An antibody Fv against an actinomycete DEAD/DEAH box helicase

A proline in an exposed loop, with an arginine right beside it, marked the site on our target, a DEAD/DEAH box helicase from Actinomycetes, possibly a single domain of it. Every structure and outcome here was computed, and none was confirmed by experiment.

The target sequence: MVLAAADPANAYGAALPWPEPPEGAGHKPGRKAGSLVVLVDGDLTLYMERGGKTLLAWPTDPEDPSLRAAAEALANAARAGALGTVTVERTNGVSALTSPLGRALESAGFNATPRGLRLRA

The starting antibody: VH: QVQLQQSGPELVRPGVSVKISCKGSGYTFTDYLIHWVKQSHAKSLEWIGVFDPKEGDTNYNQKFKGRATMTVDKSSSTAYMELARLTSEDSAIYYCARVQPGLPKRKRDEYWGQGTSVTVSS VL: DIVLTQSPASLAVSLGQRATISCRASESIVRRGIEKLNWFQQKPGQPPKLLISAASTLQSGVPARFIGSGSGTDFSLNIHPVEEDDTAMYFCQQNYQYPLTFGGGTKLEIK

Modelled complex:
Amino acid sequence: MVLAAADPANAYGAALPWPEPPEGAGHKPGRKAGSLVVLVDGDLTLYMERGGKTLLAWPTDPEDPSLRAAAEALANAARAGALGTVTVERTNGVSALTSPLGRALESAGFNATPRGLRLRA
Amino acid sequence: QVQLQQSGPELVRPGVSVKISCKGSGYTFTDYLIHWVKQSHAKSLEWIGVFDPKEGDTNYNQKFKGRATMTVDKSSSTAYMELARLTSEDSAIYYCARVQPGLPKRKRDEYWGQGTSVTVSS
Amino acid sequence: DIVLTQSPASLAVSLGQRATISCRASESIVRRGIEKLNWFQQKPGQPPKLLISAASTLQSGVPARFIGSGSGTDFSLNIHPVEEDDTAMYFCQQNYQYPLTFGGGTKLEIK
């Protein structure tokens, strides 16, 4: 489920605290305008900054089913035109091109480019 | 047939810039990435960067960032690499290479230009 | 940056014998089951030519006597039987992540 970070349906940063940011991320999640969350079975799985360039991903295992489910949800939202063209450059403070989330995004249909992983609407 | 034709040899003084061209023919220029590679006299190969002519995306080796500038002219199917503030250590052969973009594949579609010799002398 | 260490730096091999060149990466360079390690041949006065991609995938027009192998961090190029035309520099290269990096090269000479 892809929601605006400020959406009332998102409990994180309101009724629930944000989980600790993944190690090395260099930024924190927040209920900011233009930011998104991806929830899998109610659990915060991804947080995307406004602009879509930087993501936080709490699952770190590339084989984690929740990581794949979240990547598919993000890809479906982008294909539906809800996000426009998405180019993910960094995940958890490192290049998306070599990260576990990056591998899941490629499987969901994102394409490698010199800048990062891109999906066009 | 695919060809990458590079500009001719350059002899320059330290401190100036050089701009090398790489003209692609025999294929759709914007469908392929352009890489630039330096080969020093010691035979070592160093990757300078990559340019996506379709999207304008770039990635530079940090060693060359701020000195190397990659551009393209789509109407002439020509890529350019400009290297500024040259020293004797920049004396090398510079190559362009055309590489298929997209998802990882086992086989690679890759072609190299003939190289451009740059000599920086006092 | 991923460091590729090639050995030996030079190699002299008799015609018809086996040449073996190794390349070690400073970290694993495998993504989605594909080894992101390539082998190039460079003859004097020519640009590098891609021989092998994905550690073991032979490029079109490259003789089958060029055999690439390895996974993870340890890779090799075997040439058997060695022919006179094989006199060249050989480089490994990783395309796992930016910046792309090359091994230091191996000079192959035929005795």

Numbering ran sequentially along each chain, and each design was compared with the parent sequence, the best one up to that point. At the outset, the heavy chain gathered around target Pro114 and paired acidic side chains with target Arg115, Arg118 and Arg120. The light chain reached target Leu97 and Thr98 on a nearby helix.

We began with light Lys36Gln, in CDR-L1, where the lysine made no steady target contact. The change was predicted to be advantageous and entered the parent sequence. Glutamine made no steady contact either, so the contacts did not explain the gain.

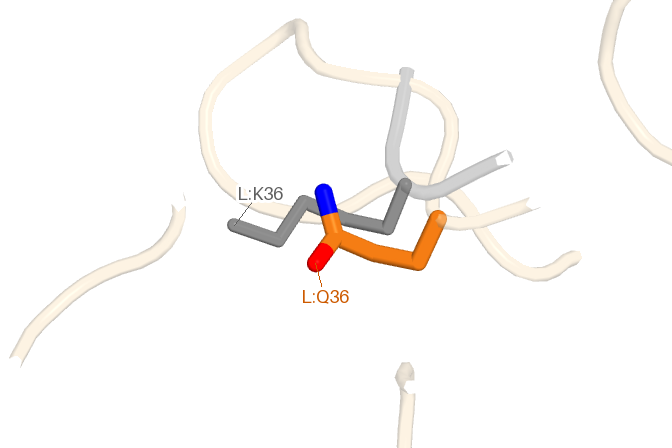
Light Lys36Gln, with no target residue near enough to draw; close-ups show the old side chain in gray, the new in orange and the target in blue. Each close-up shows one of several predicted models, with close polar atoms joined by dashes; only those that persist from model to model count as bonds in the text.

Heavy Asp57Phe replaced a CDR-H2 aspartate that lay against target Pro114 and Arg115 and formed salt bridges with Arg115 and Arg118. The result was a large predicted loss. No reliable pose emerged, plausibly because a bulky, uncharged ring could not satisfy the arginines.

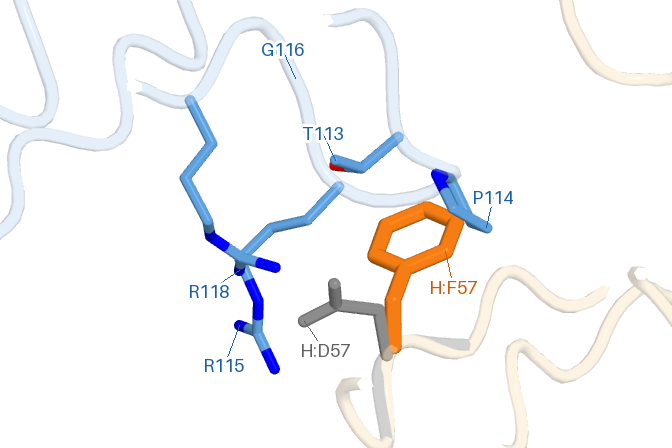
Heavy Asp57Phe laid onto the earlier pose, near target Pro114, Arg115 and Arg118.

Heavy Leu103Glu altered a CDR-H3 leucine resting on target Glu106. It was predicted to be tolerated, and the parent sequence stayed. The glutamate only grazed target Asn111, suggesting that little depended on the leucine's contact.

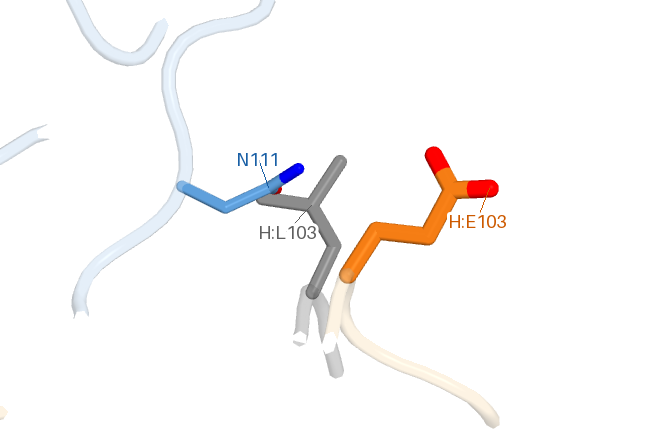
Heavy Leu103Glu near target Asn111, with the old binder laid onto the new pose.

Heavy Asp57Glu lengthened the aspartate bridging target Arg115 and Arg118 by one carbon. This design ranked far lower. It could not be placed with confidence despite keeping the charge, so side-chain reach probably mattered too.

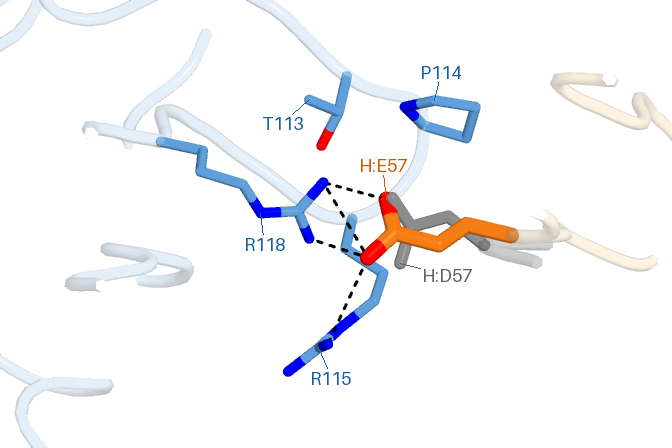
Heavy Asp57Glu with target Thr113, Pro114, Arg115 and Arg118.

Next door, heavy Thr58Phe replaced a threonine that just brushed target Pro114. The ranking held level, and the change was left behind. The ring only skimmed target Pro114 and Arg115, as expected at the rim of an interface.

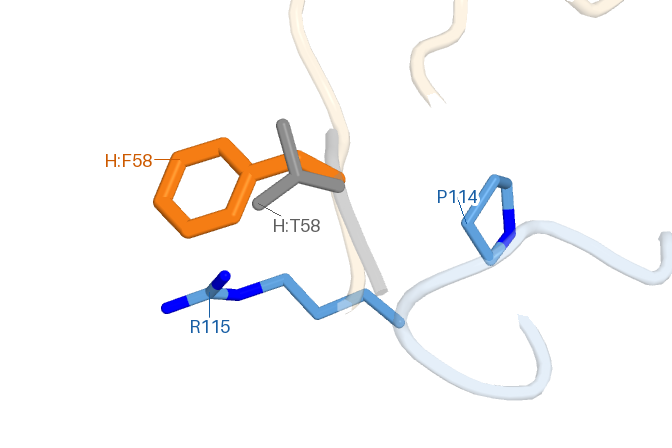
Heavy Thr58Phe beside target Pro114 and Arg115.

Light Gln97Tyr changed a CDR-L3 glutamine in faint contact with target Thr98. It was predicted to be damaging. The tyrosine settled against Thr98, and heavy Leu103 picked up target Asn111, so these added contacts left the loss unexplained.

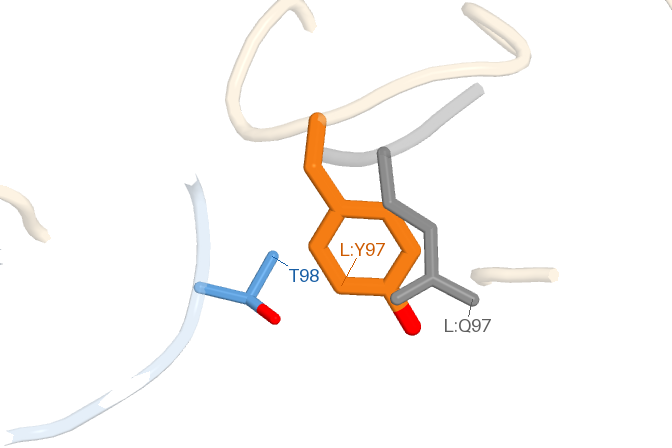
Light Gln97Tyr beside target Thr98.

Light Tyr98Asp removed a CDR-L3 ring that lay against target Leu97 and Pro114. The predicted loss was large, and no dependable pose remained. A short, charged side chain was probably a poor cover for those nonpolar surfaces.

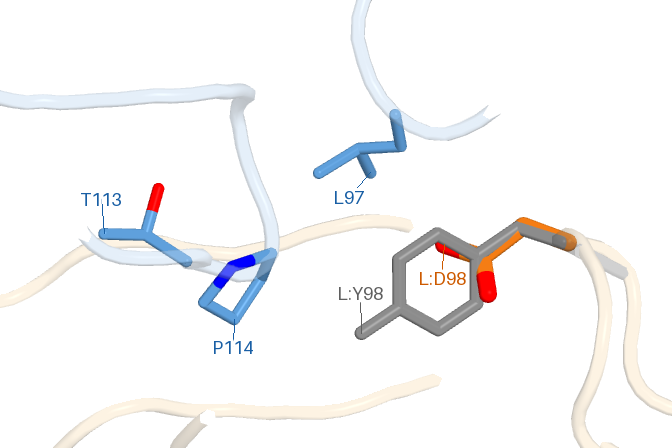
Light Tyr98Asp laid onto the earlier pose, near target Leu97, Thr113 and Pro114.

Heavy Leu33Tyr changed a CDR-H1 leucine in contact with target Pro114. This design ranked higher and became the parent sequence. The tyrosine kept that contact, and aromatic faces often stack well on proline, which may explain the gain. In later models it also hydrogen-bonded to the backbone of target Ala112.

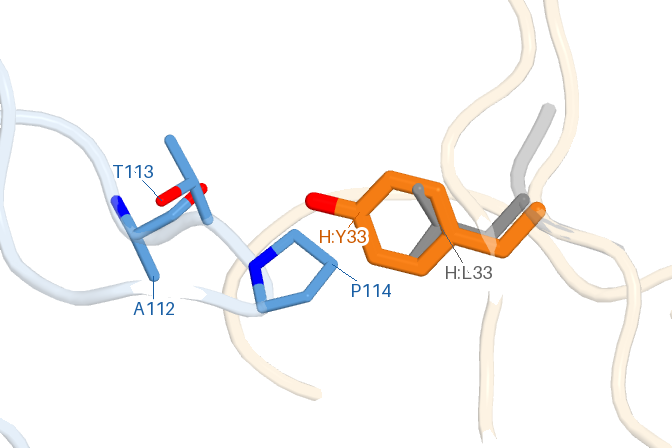
Heavy Leu33Tyr with target Ala112, Thr113 and Pro114.

Heavy Asp52Leu replaced a CDR-H2 aspartate that also leaned on target Pro114. The outcome was a predicted loss. Leucine still met the proline, so the contacts gave no clear reason; perhaps the aspartate helped shape its own loop.

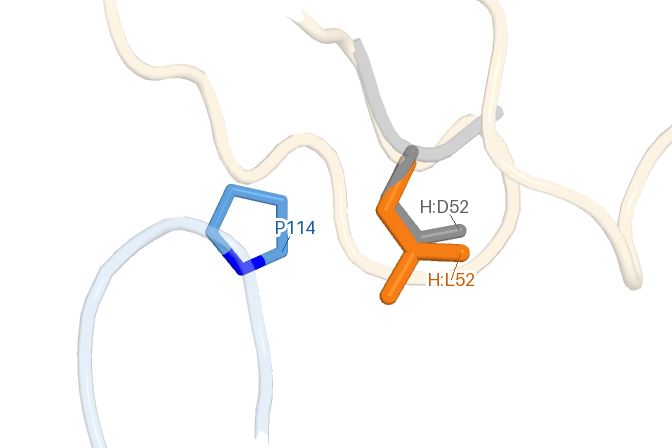
Heavy Asp52Leu against target Pro114.

Light Arg31Leu removed a CDR-L1 arginine that, in this parent sequence, hydrogen-bonded to the backbone of target Leu97 and paired with target Glu106. It gave a predicted gain and was carried forward. The leucine nestled against target Thr98, while neighbouring light Arg32 gained a hydrogen bond to the backbone of target Gly102 and contact with target Arg103. Light Tyr98 let go of target Leu97. The loop seemed to fit the helical patch better with one nonpolar residue and one arginine sharing the work.

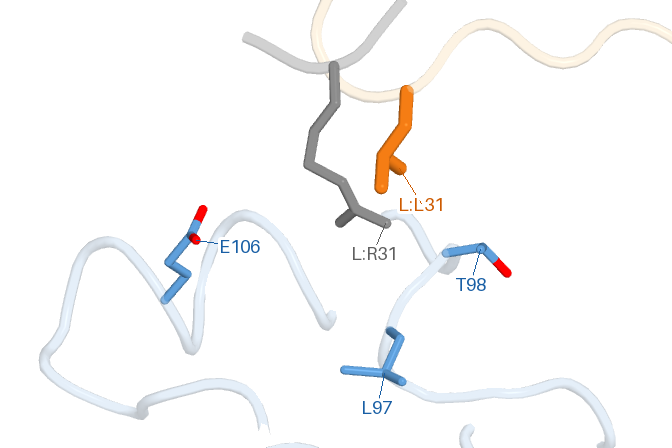
Light Arg31Leu with target Leu97, Thr98 and Glu106.

Heavy Asn59Leu changed a CDR-H2 asparagine that touched target Pro114 and hydrogen-bonded to its backbone. The design ranked lower. Leucine barely reached target Pro114 and Arg115, and heavy Asp57 lost its hold on Arg115, although the backbone of heavy Thr58 gained a hydrogen bond to that arginine. The likely cost was the missing amide, whose bond leucine could not supply.

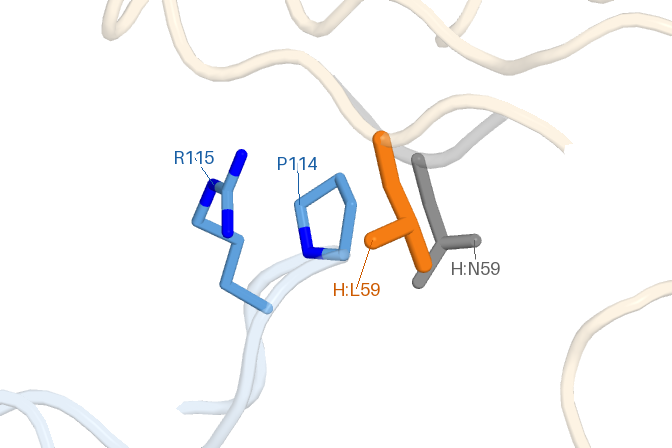
Heavy Asn59Leu near target Pro114 and Arg115.

Heavy Asn59Ile put a beta-branched residue in place of the same asparagine at target Pro114. This was predicted to be severely damaging. Isoleucine pressed against target Pro114 and Arg115, and the heavy Thr58 bond reappeared. However, the amide's bond was gone, along with those from heavy Tyr33 to target Ala112 and heavy Asp57 to target Arg115. Branching near the backbone may have disturbed these neighbours.

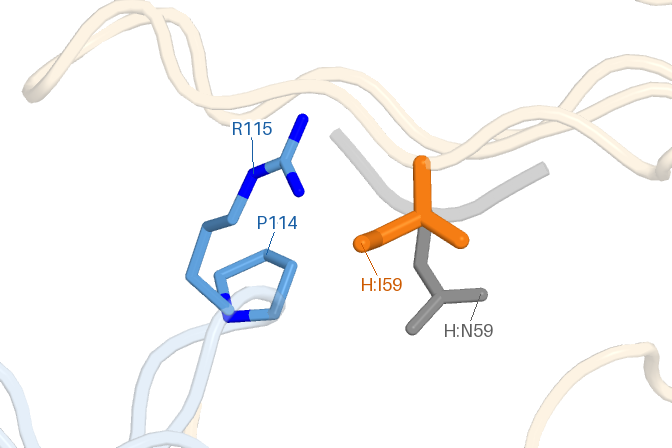
Heavy Asn59Ile against target Pro114 and Arg115.

Heavy Thr58Asn revisited the threonine, which now brushed both target Pro114 and Arg115. It was predicted to be tolerated and was not kept. Asparagine made the same faint contacts. Heavy Asp57 lost its salt bridge to target Arg115, suggesting that this bridge alone was dispensable.

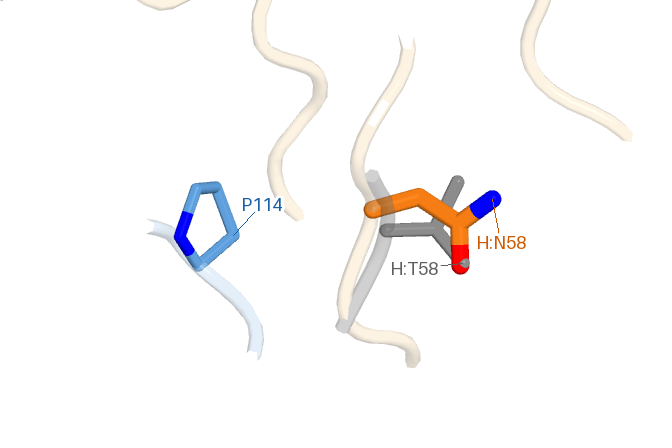
Heavy Thr58Asn near target Pro114.

Heavy Asn59Met offered a flexible side chain in place of the amide bonded to target Pro114. A predicted loss followed. Methionine lay against target Pro114 and Arg115, heavy Asp57 lost its bridge to Arg115, and heavy Glu55 gained one to target Arg118. All three replacements lacked the asparagine's hydrogen bond, making that the likeliest shared cause.

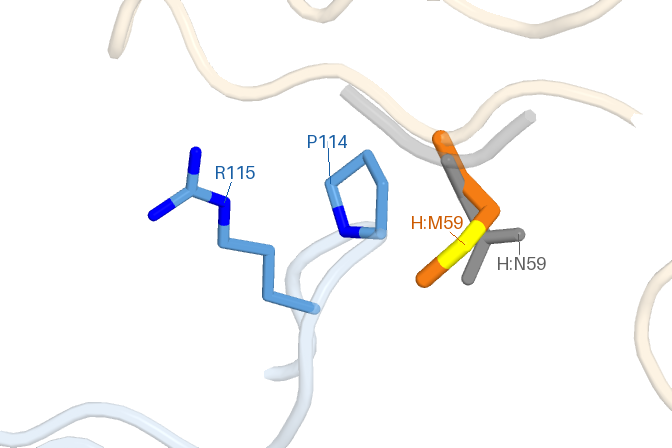
Heavy Asn59Met against target Pro114 and Arg115.

Heavy Asp57Glu returned on the newer parent sequence, where the aspartate still bridged target Arg115 and Arg118. It ranked lower, though less steeply than before. This time a pose formed, with glutamate touching target Thr113, Pro114, Arg115 and Arg118 but forming a salt bridge only with Arg118, which heavy Glu55 also engaged. The longer acid apparently fitted less well between the arginines.

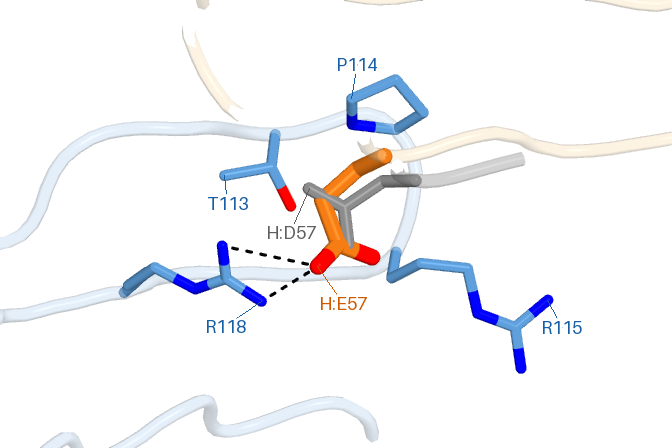
Heavy Asp57Glu with target Thr113, Pro114, Arg115 and Arg118.

The best design overall combined light Lys36Gln + heavy Leu33Tyr + light Arg31Leu. It ranked far higher than the start, with moderate confidence in its predicted interface.

Its sequence: VH: QVQLQQSGPELVRPGVSVKISCKGSGYTFTDYYIHWVKQSHAKSLEWIGVFDPKEGDTNYNQKFKGRATMTVDKSSSTAYMELARLTSEDSAIYYCARVQPGLPKRKRDEYWGQGTSVTVSS VL: DIVLTQSPASLAVSLGQRATISCRASESIVLRGIEQLNWFQQKPGQPPKLLISAASTLQSGVPARFIGSGSGTDFSLNIHPVEEDDTAMYFCQQNYQYPLTFGGGTKLEIK

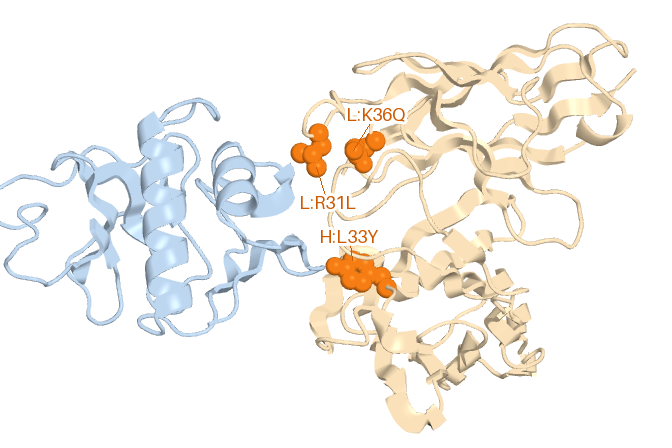
The final complex, with the target in pale blue, the binder in pale orange and the changed side chains as orange spheres.

So what did this target want? The predictions favored enclosing target Pro114 with tyrosines at heavy 33 and light 98, alongside heavy Val50 and Asp52, while heavy Asn59 hydrogen-bonded to its backbone. They favored a short acid at heavy 57 for target Arg115 and Arg118, with heavy Glu55, never varied, facing target Arg120. On the helical patch, they favored leucine at light 31, joining light Tyr96 on target Thr98, while light Arg32 bonded to the target backbone and Glu106. Glutamine was preferred to lysine at light 36, and heavy 58 and 103 accepted the changes tried. The changes to avoid, by these predictions, were nonpolar residues at heavy 52 and 59, a ring or longer acid at heavy 57, tyrosine at light 97 and aspartate at light 98.